Side-chain swaps in a minibinder against a putative pre-16S rRNA nuclease

The target was a putative pre-16S rRNA nuclease from Acidobacteriota, possibly a single domain of the protein. Its site combined a helical face, bearing both hydrophobic and charged side chains, with a neighboring strand and loop.

Target sequence: MNEVPETSVYRRGNQPQTPPTGKRLLAFDLGTKRVGVAVSDELWITVRALPYLRRTNWKKLLRDIAELQRTYDAQTIVVGLPLRLDGSEGEAADDARRIARNLSLSLDLPVWMQDERLTSRAAEESLRASGLTNDAIKERVDGAAAALILRDFIDQRARE

Starting minibinder, 74 residues: LPPEERRNPNGYTPAELARRNLIAKILGDFVRLGIAYKYFAAAEPGSPEAKEKRGDLVETAIILRIRLNRLARM

The predicted pose of the binder on its target:
Amino acid sequence: MNEVPETSVYRRGNQPQTPPTGKRLLAFDLGTKRVGVAVSDELWITVRALPYLRRTNWKKLLRDIAELQRTYDAQTIVVGLPLRLDGSEGEAADDARRIARNLSLSLDLPVWMQDERLTSRAAEESLRASGLTNDAIKERVDGAAAALILRDFIDQRARE
Amino acid sequence: LPPEERRNPNGYTPAELARRNLIAKILGDFVRLGIAYKYFAAAEPGSPEAKEKRGDLVETAIILRIRLNRLARM
């Protein structure tokens, strides 16, 4: 049985098990060349896409995310978990977990994984391939994916 | 959750549960759209706050559109 560790959050043991209310959330959709970014309001009613980050190397990514964390005073980070359709983890999911763990250690903040199957990254890629215009729509689709990841994260916590 | 757990009393299939969950999310999106509009309308026209609230409103509408498109394909 390939029981994936039930790690849905990377955090130090003395940090809260649930995201603290009254603080914004930041979410990231880790693409190969672009990282989609979204932020919530402090009441978690709305989410908003932010400009994507260019994905080059770990040091640059960490610096960019740290700047966003300081700007928005976010106390919780959400990272999309790109599972295969059958729910198994592949190379993309392993990479996302590695980045999430390193972010949690480096920023000393909880970092949550959000299952992306419900956001349907494959469907979004299919929509792009079906004749959508390139650059402007691609930018908005990347931001929309991150915003949808964050929206779904918030929705799941509200039902719990 | 395994399908056999969901087929117990009131037995929704996984597909039916997915549709019901999506509908619940869409209903929430309509509520949030109204709230986002209220915040935008209350902000001073032309202000940085109004620009931010417009962005929140537009993003809510985009999420709703994406989810409605998903429902239509089910």

Two binder helices faced the site, the first including K25, R32 and I35, and the second including E52, D56, E59, I63 and R67. Each step tested a swap on the working design, meaning the best one up to that point. All structures and binding effects described here were computed, not observed in experiments.

The first step, I66→T in the second helix, sharply decreased the binder's predicted affinity. The isoleucine had only grazed target L148, yet with threonine the binder could not be placed reliably. A smaller, polar side chain may have suited this hydrophobic spot poorly.

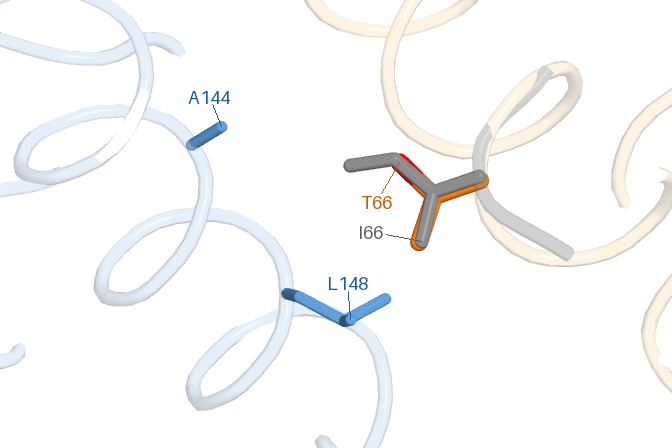
I66→T laid onto the earlier pose near target A144 and L148, with the old side chain gray, the new one orange and target residues blue. Throughout, dashed lines are the polar contacts of just the one model drawn; a bond that most other predictions lack is treated as absent in the text.

With Y39→G in the first helix, the binder was predicted to rank far below the working design. The tyrosine had lightly brushed target L43 and I45, and the variant had no dependable pose. Glycine removes the side chain and tends to loosen helices, either of which could have mattered.

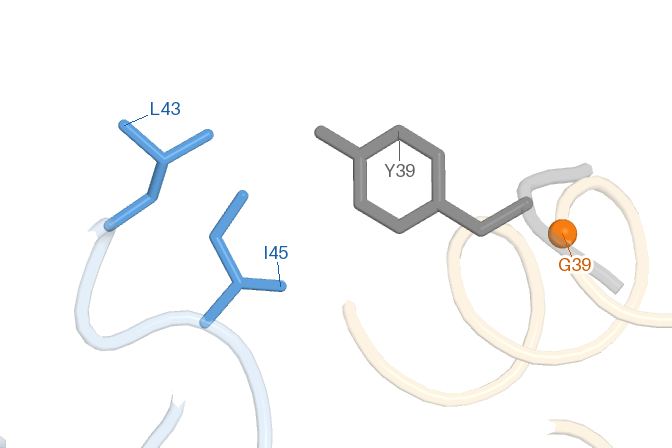
Y39→G beside target L43 and I45.

In the calculations, T60→Q appeared to compromise binding. The threonine, in the second helix, had scarcely reached target T46. Glutamine formed a hydrogen bond to the backbone of target V47, but binder I63 lost its packing against target A147, so the new bond may have come at the expense of a close fit nearby.

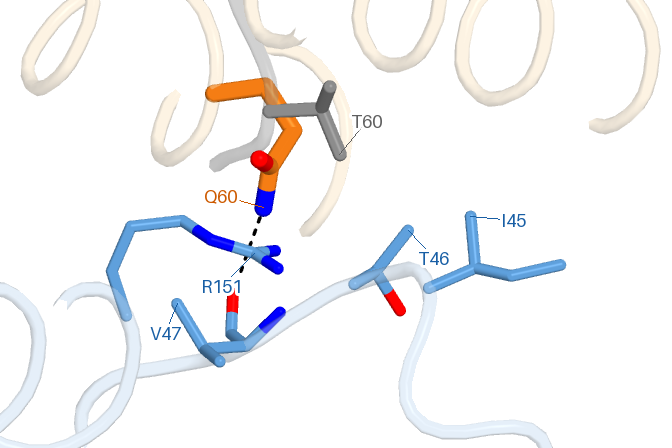
T60→Q with target I45, T46, V47 and R151.

Swapping R32→Y greatly lowered predicted affinity. The arginine had rested against target I45 and R151 and formed a salt bridge with target D155, despite the like charge on R151. Tyrosine offered bulk without charge, and no convincing pose emerged.

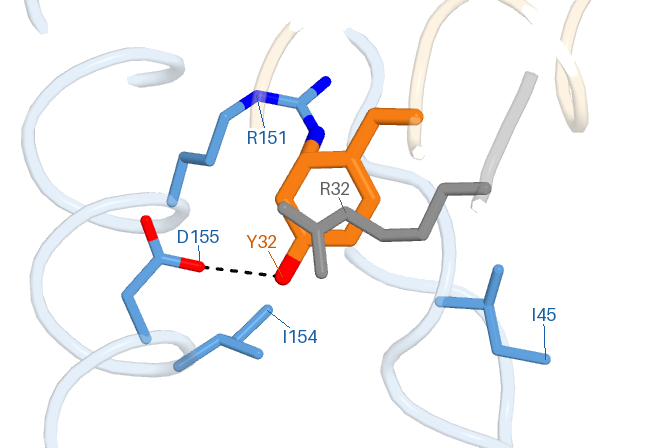
R32→Y with target I45, R151, I154 and D155.

The binder carrying R70→E was expected to rank below the working design. Both side chains, late in the second helix, only skimmed target L118, so the contacts did not explain the cost of reversing the charge.

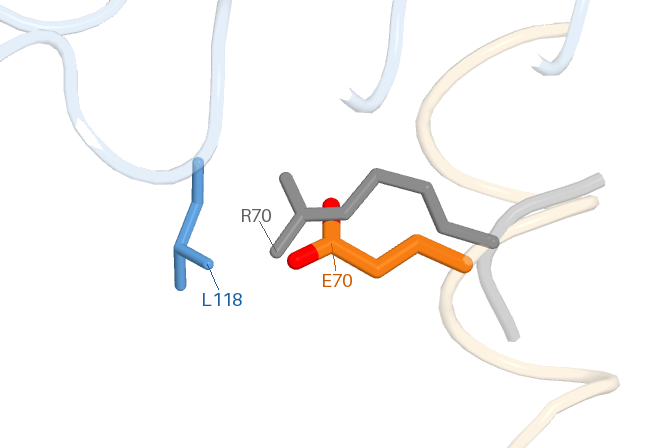
R70→E near target L118.

R32→L appeared to weaken modelled binding severely, and the binder's position became uncertain. Leucine could in principle have covered target I45, but like tyrosine it could not pair with target D155. Together, these swaps suggested that this position needed arginine's charge and reach.

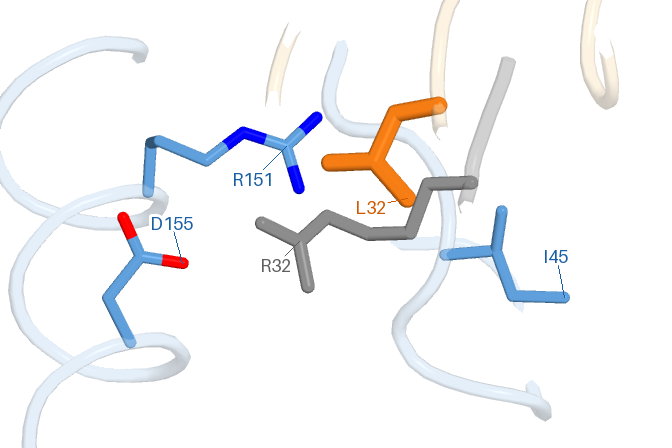
R32→L with target I45, R151 and D155.

The D56→N swap increased predicted affinity. The aspartate, in the second helix, had lain against target T46 and formed a salt bridge with target R48. Asparagine gave up that bridge, kept the packing and added a hydrogen bond to T46, while binder E52 gained a salt bridge with target R24. These gains apparently outweighed the lost charge pair, and N56 entered the working design.

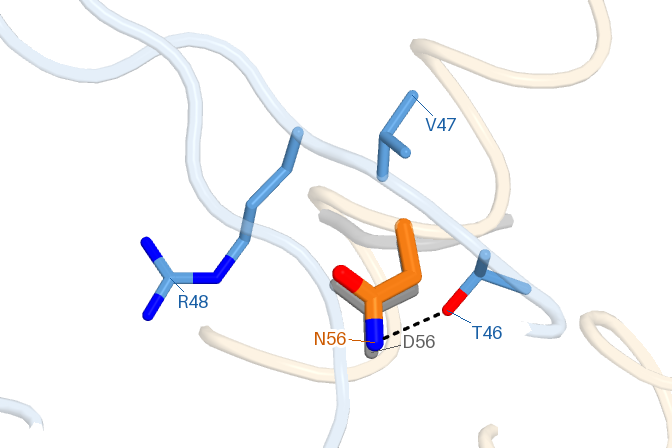
D56→N with target T46, V47 and R48.

With R73→W, the binder was predicted to rank about level with the working design, which kept its arginine. That residue, near the end of the second helix, had formed a salt bridge with target E125, whereas tryptophan found no lasting contact. The bridge seemed to contribute little, as is common for exposed charge pairs.

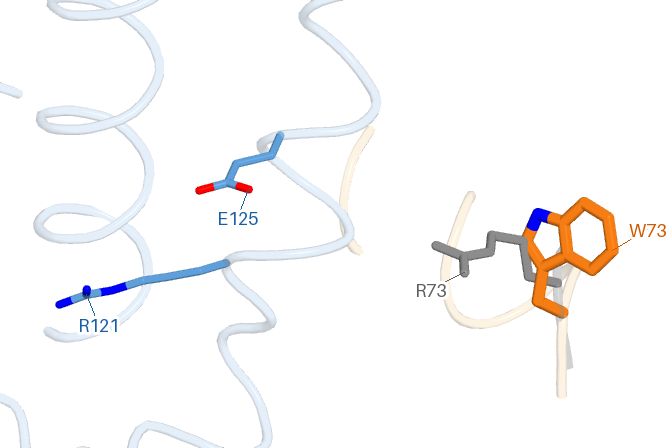
R73→W near target R121 and E125.

D29→N appeared to do major harm to computed binding. The aspartate, in the first helix, had made only slight contact with target R151, but its neutral counterpart left the binder without a reliable pose. The negative charge may have helped offset the crowding of target R151 with binder R32 and R67.

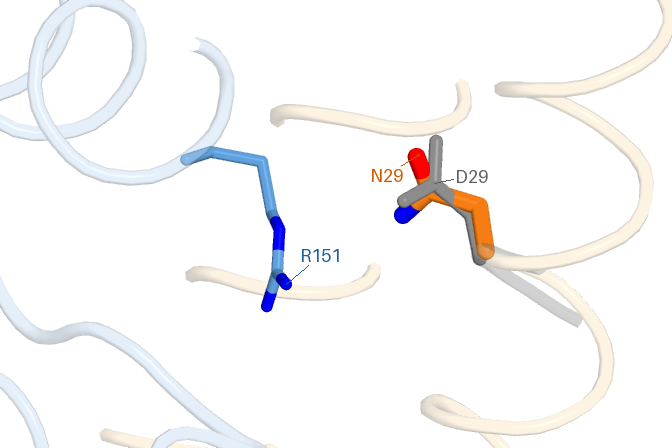
D29→N beside target R151.

The R73→N swap left predicted affinity essentially unchanged and was not kept. Asparagine, too, lost the bridge to target E125 and put nothing steady in its place, again suggesting that the bridge was dispensable.

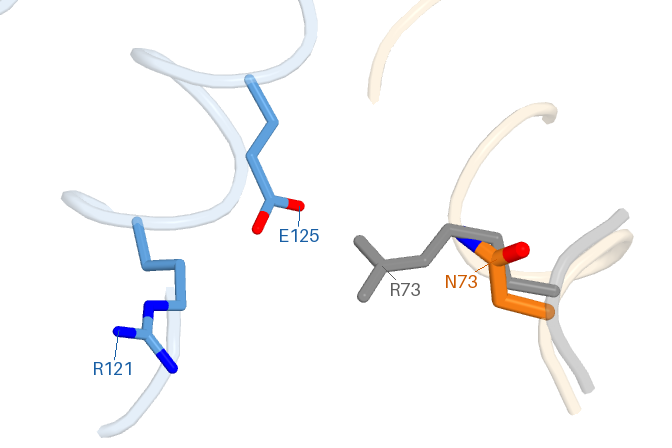
R73→N near target R121 and E125.

With Y39→R, the binder was expected to rank above the working design. Where tyrosine had merely brushed target L43 and I45, arginine formed a salt bridge with D41 in the same target loop. Unlike glycine, it also offered a long side chain that favors helices, and it probably suited this mix of acidic and hydrophobic neighbors. R39 was carried forward alongside N56.

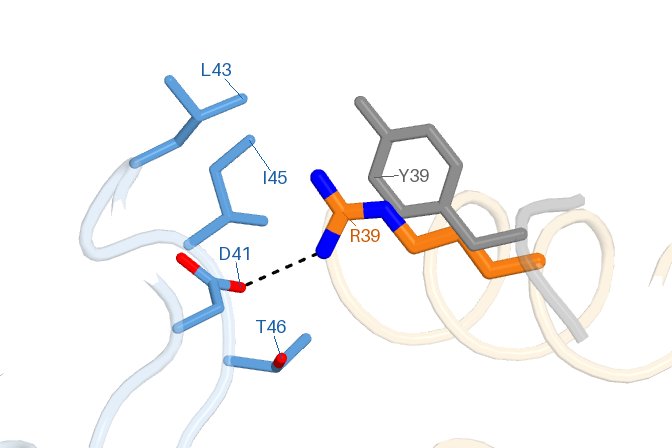
Y39→R with target D41, L43, I45 and T46.

In the models, I66→L appeared to impair binding. By this point the isoleucine nestled against target A122, A123, S126 and L148, and leucine kept these contacts except for A122. As the two are equal in size and similarly hydrophobic, the difference probably lay in how their branching fitted the surface.

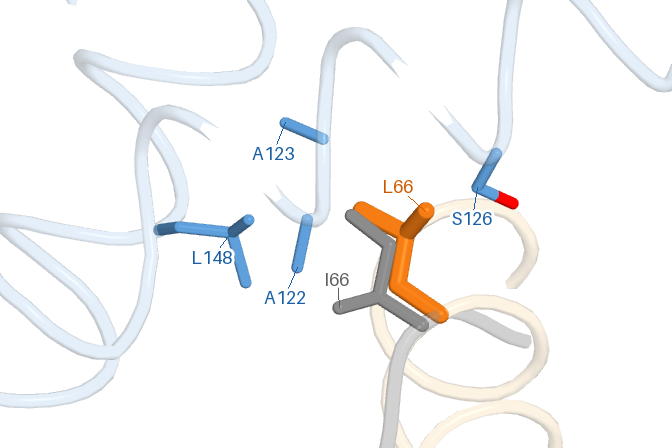
I66→L with target A122, A123, S126 and L148.

Swapping R67→L cut predicted affinity drastically. From the second helix, the arginine had formed salt bridges with target D152 and D155 while lying close to target R151. Leucine removed that like-charge encounter but could not pair with the aspartates, which probably explained why no trustworthy pose remained.

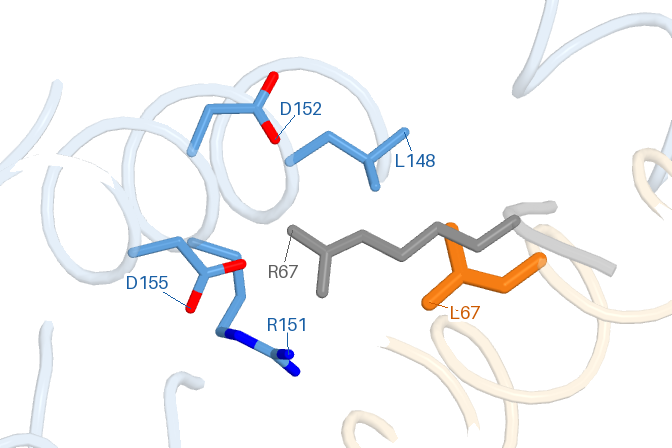
R67→L with target L148, R151, D152 and D155.

The binder with E59→M was predicted to outrank the working design. The glutamate, in the second helix, had pressed against target V47, R48 and A147 and made a hydrogen bond to the backbone of target A49. Methionine lost that bond but kept the packing and extended it to target A144. A flexible, nonpolar side chain likely suited this largely hydrophobic patch better than a charge that is costly to bury. M59 joined N56 and R39 in the working design.

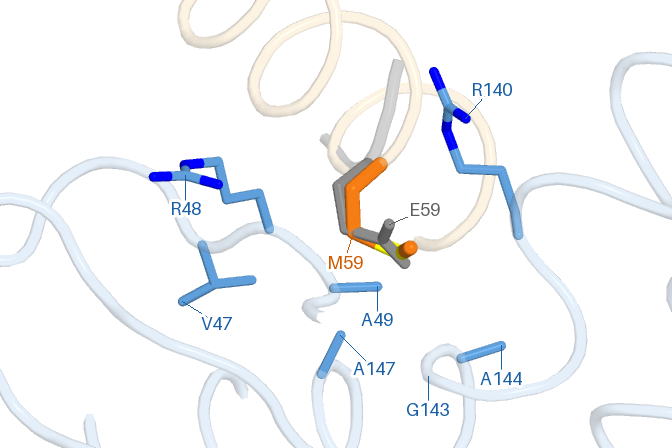
E59→M with target V47, R48, A49, A144 and A147.

D29→Y appeared to undermine predicted binding badly. In place of the aspartate's faint contact with target R151, tyrosine gave no settled pose. Its bulk may have hurt, but the similar result with asparagine pointed to the missing negative charge.

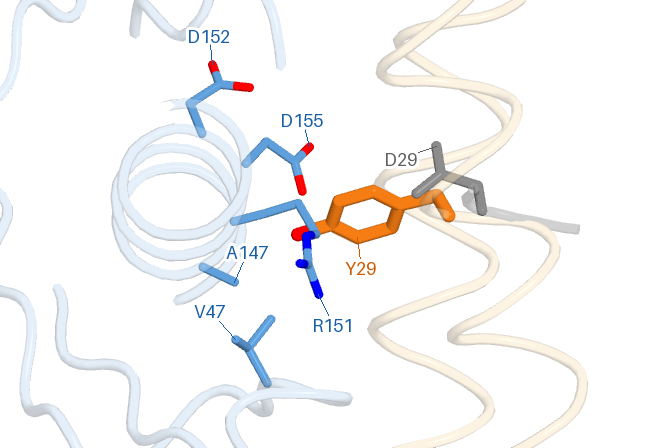
D29→Y laid onto the earlier pose, with target V47, A147, R151, D152 and D155.

The R73→M swap made little difference to predicted affinity and was not adopted. The arginine no longer held any persistent target contact, and neither did methionine. Elsewhere, binder R70 gained a hydrogen bond to the backbone of target L118, while binder R54 came near the like charge of target R140, with no evident net effect.

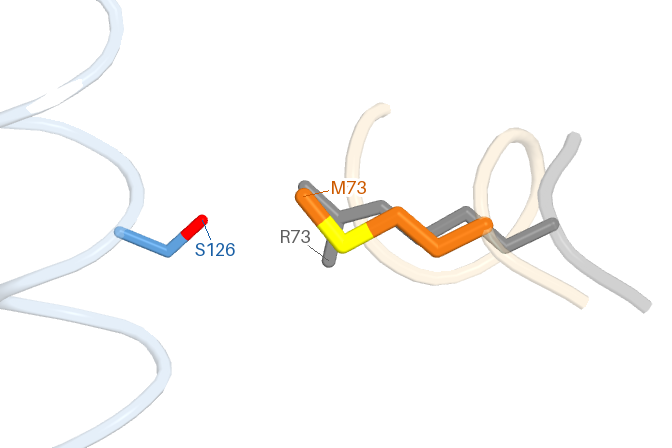
R73→M near target S126.

With A36→Y in the first helix, the binder was expected to fall far below the working design. The alanine had just reached target T46. Tyrosine lay against T46 and formed a hydrogen bond to the backbone of target I45, but binder R32 and I35 lost their packing against I45, and binder R39 lost its bridge to target D41. Binder D29 also moved near the like charge of target D155. The large ring seemed to have pushed the helix out of place.

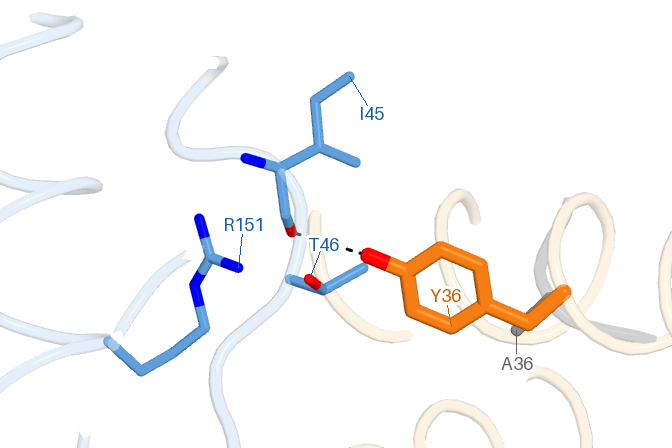
A36→Y with the old binder laid onto the new pose, beside target I45, T46 and R151.

The best design overall combined D56→N, Y39→R and E59→M. It was predicted to bind far better than the starting design, with a confidently modelled interface.

Final sequence: LPPEERRNPNGYTPAELARRNLIAKILGDFVRLGIAYKRFAAAEPGSPEAKEKRGNLVMTAIILRIRLNRLARM

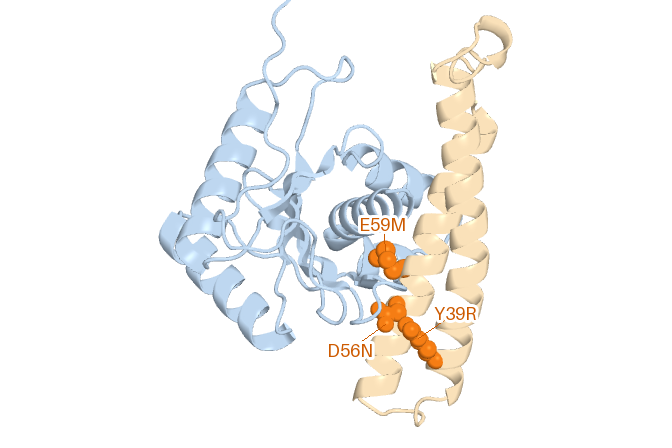
The final complex, with the target pale blue, the binder pale orange and the side chains that differ from the start as orange spheres.

For this target, the predictions favored positive charges facing its D152 and D155, supplied by binder K25, R32 and R67, with an aspartate retained at binder position 29 near target R151. Along the target's loop and strand, they favored binder R39 for D41, I35 for I45, N56 for T46, and E52 for R24 and R48. The hydrophobic contacts came largely from binder M59, I62, I63 and I66, which covered target V47, A123, L127, A144, A147 and L148. Methionine was preferred to glutamate at position 59, and isoleucine to leucine or threonine at 66.

The predictions disfavored removing the charge at binder positions 29, 32 or 67, or placing glycine at 39 or glutamate at 70. They also argued against the larger side chains tried at 36 and 60, where a new hydrogen bond came with the loss of neighboring contacts. Position 73 tolerated every replacement tried, with no clear predicted gain.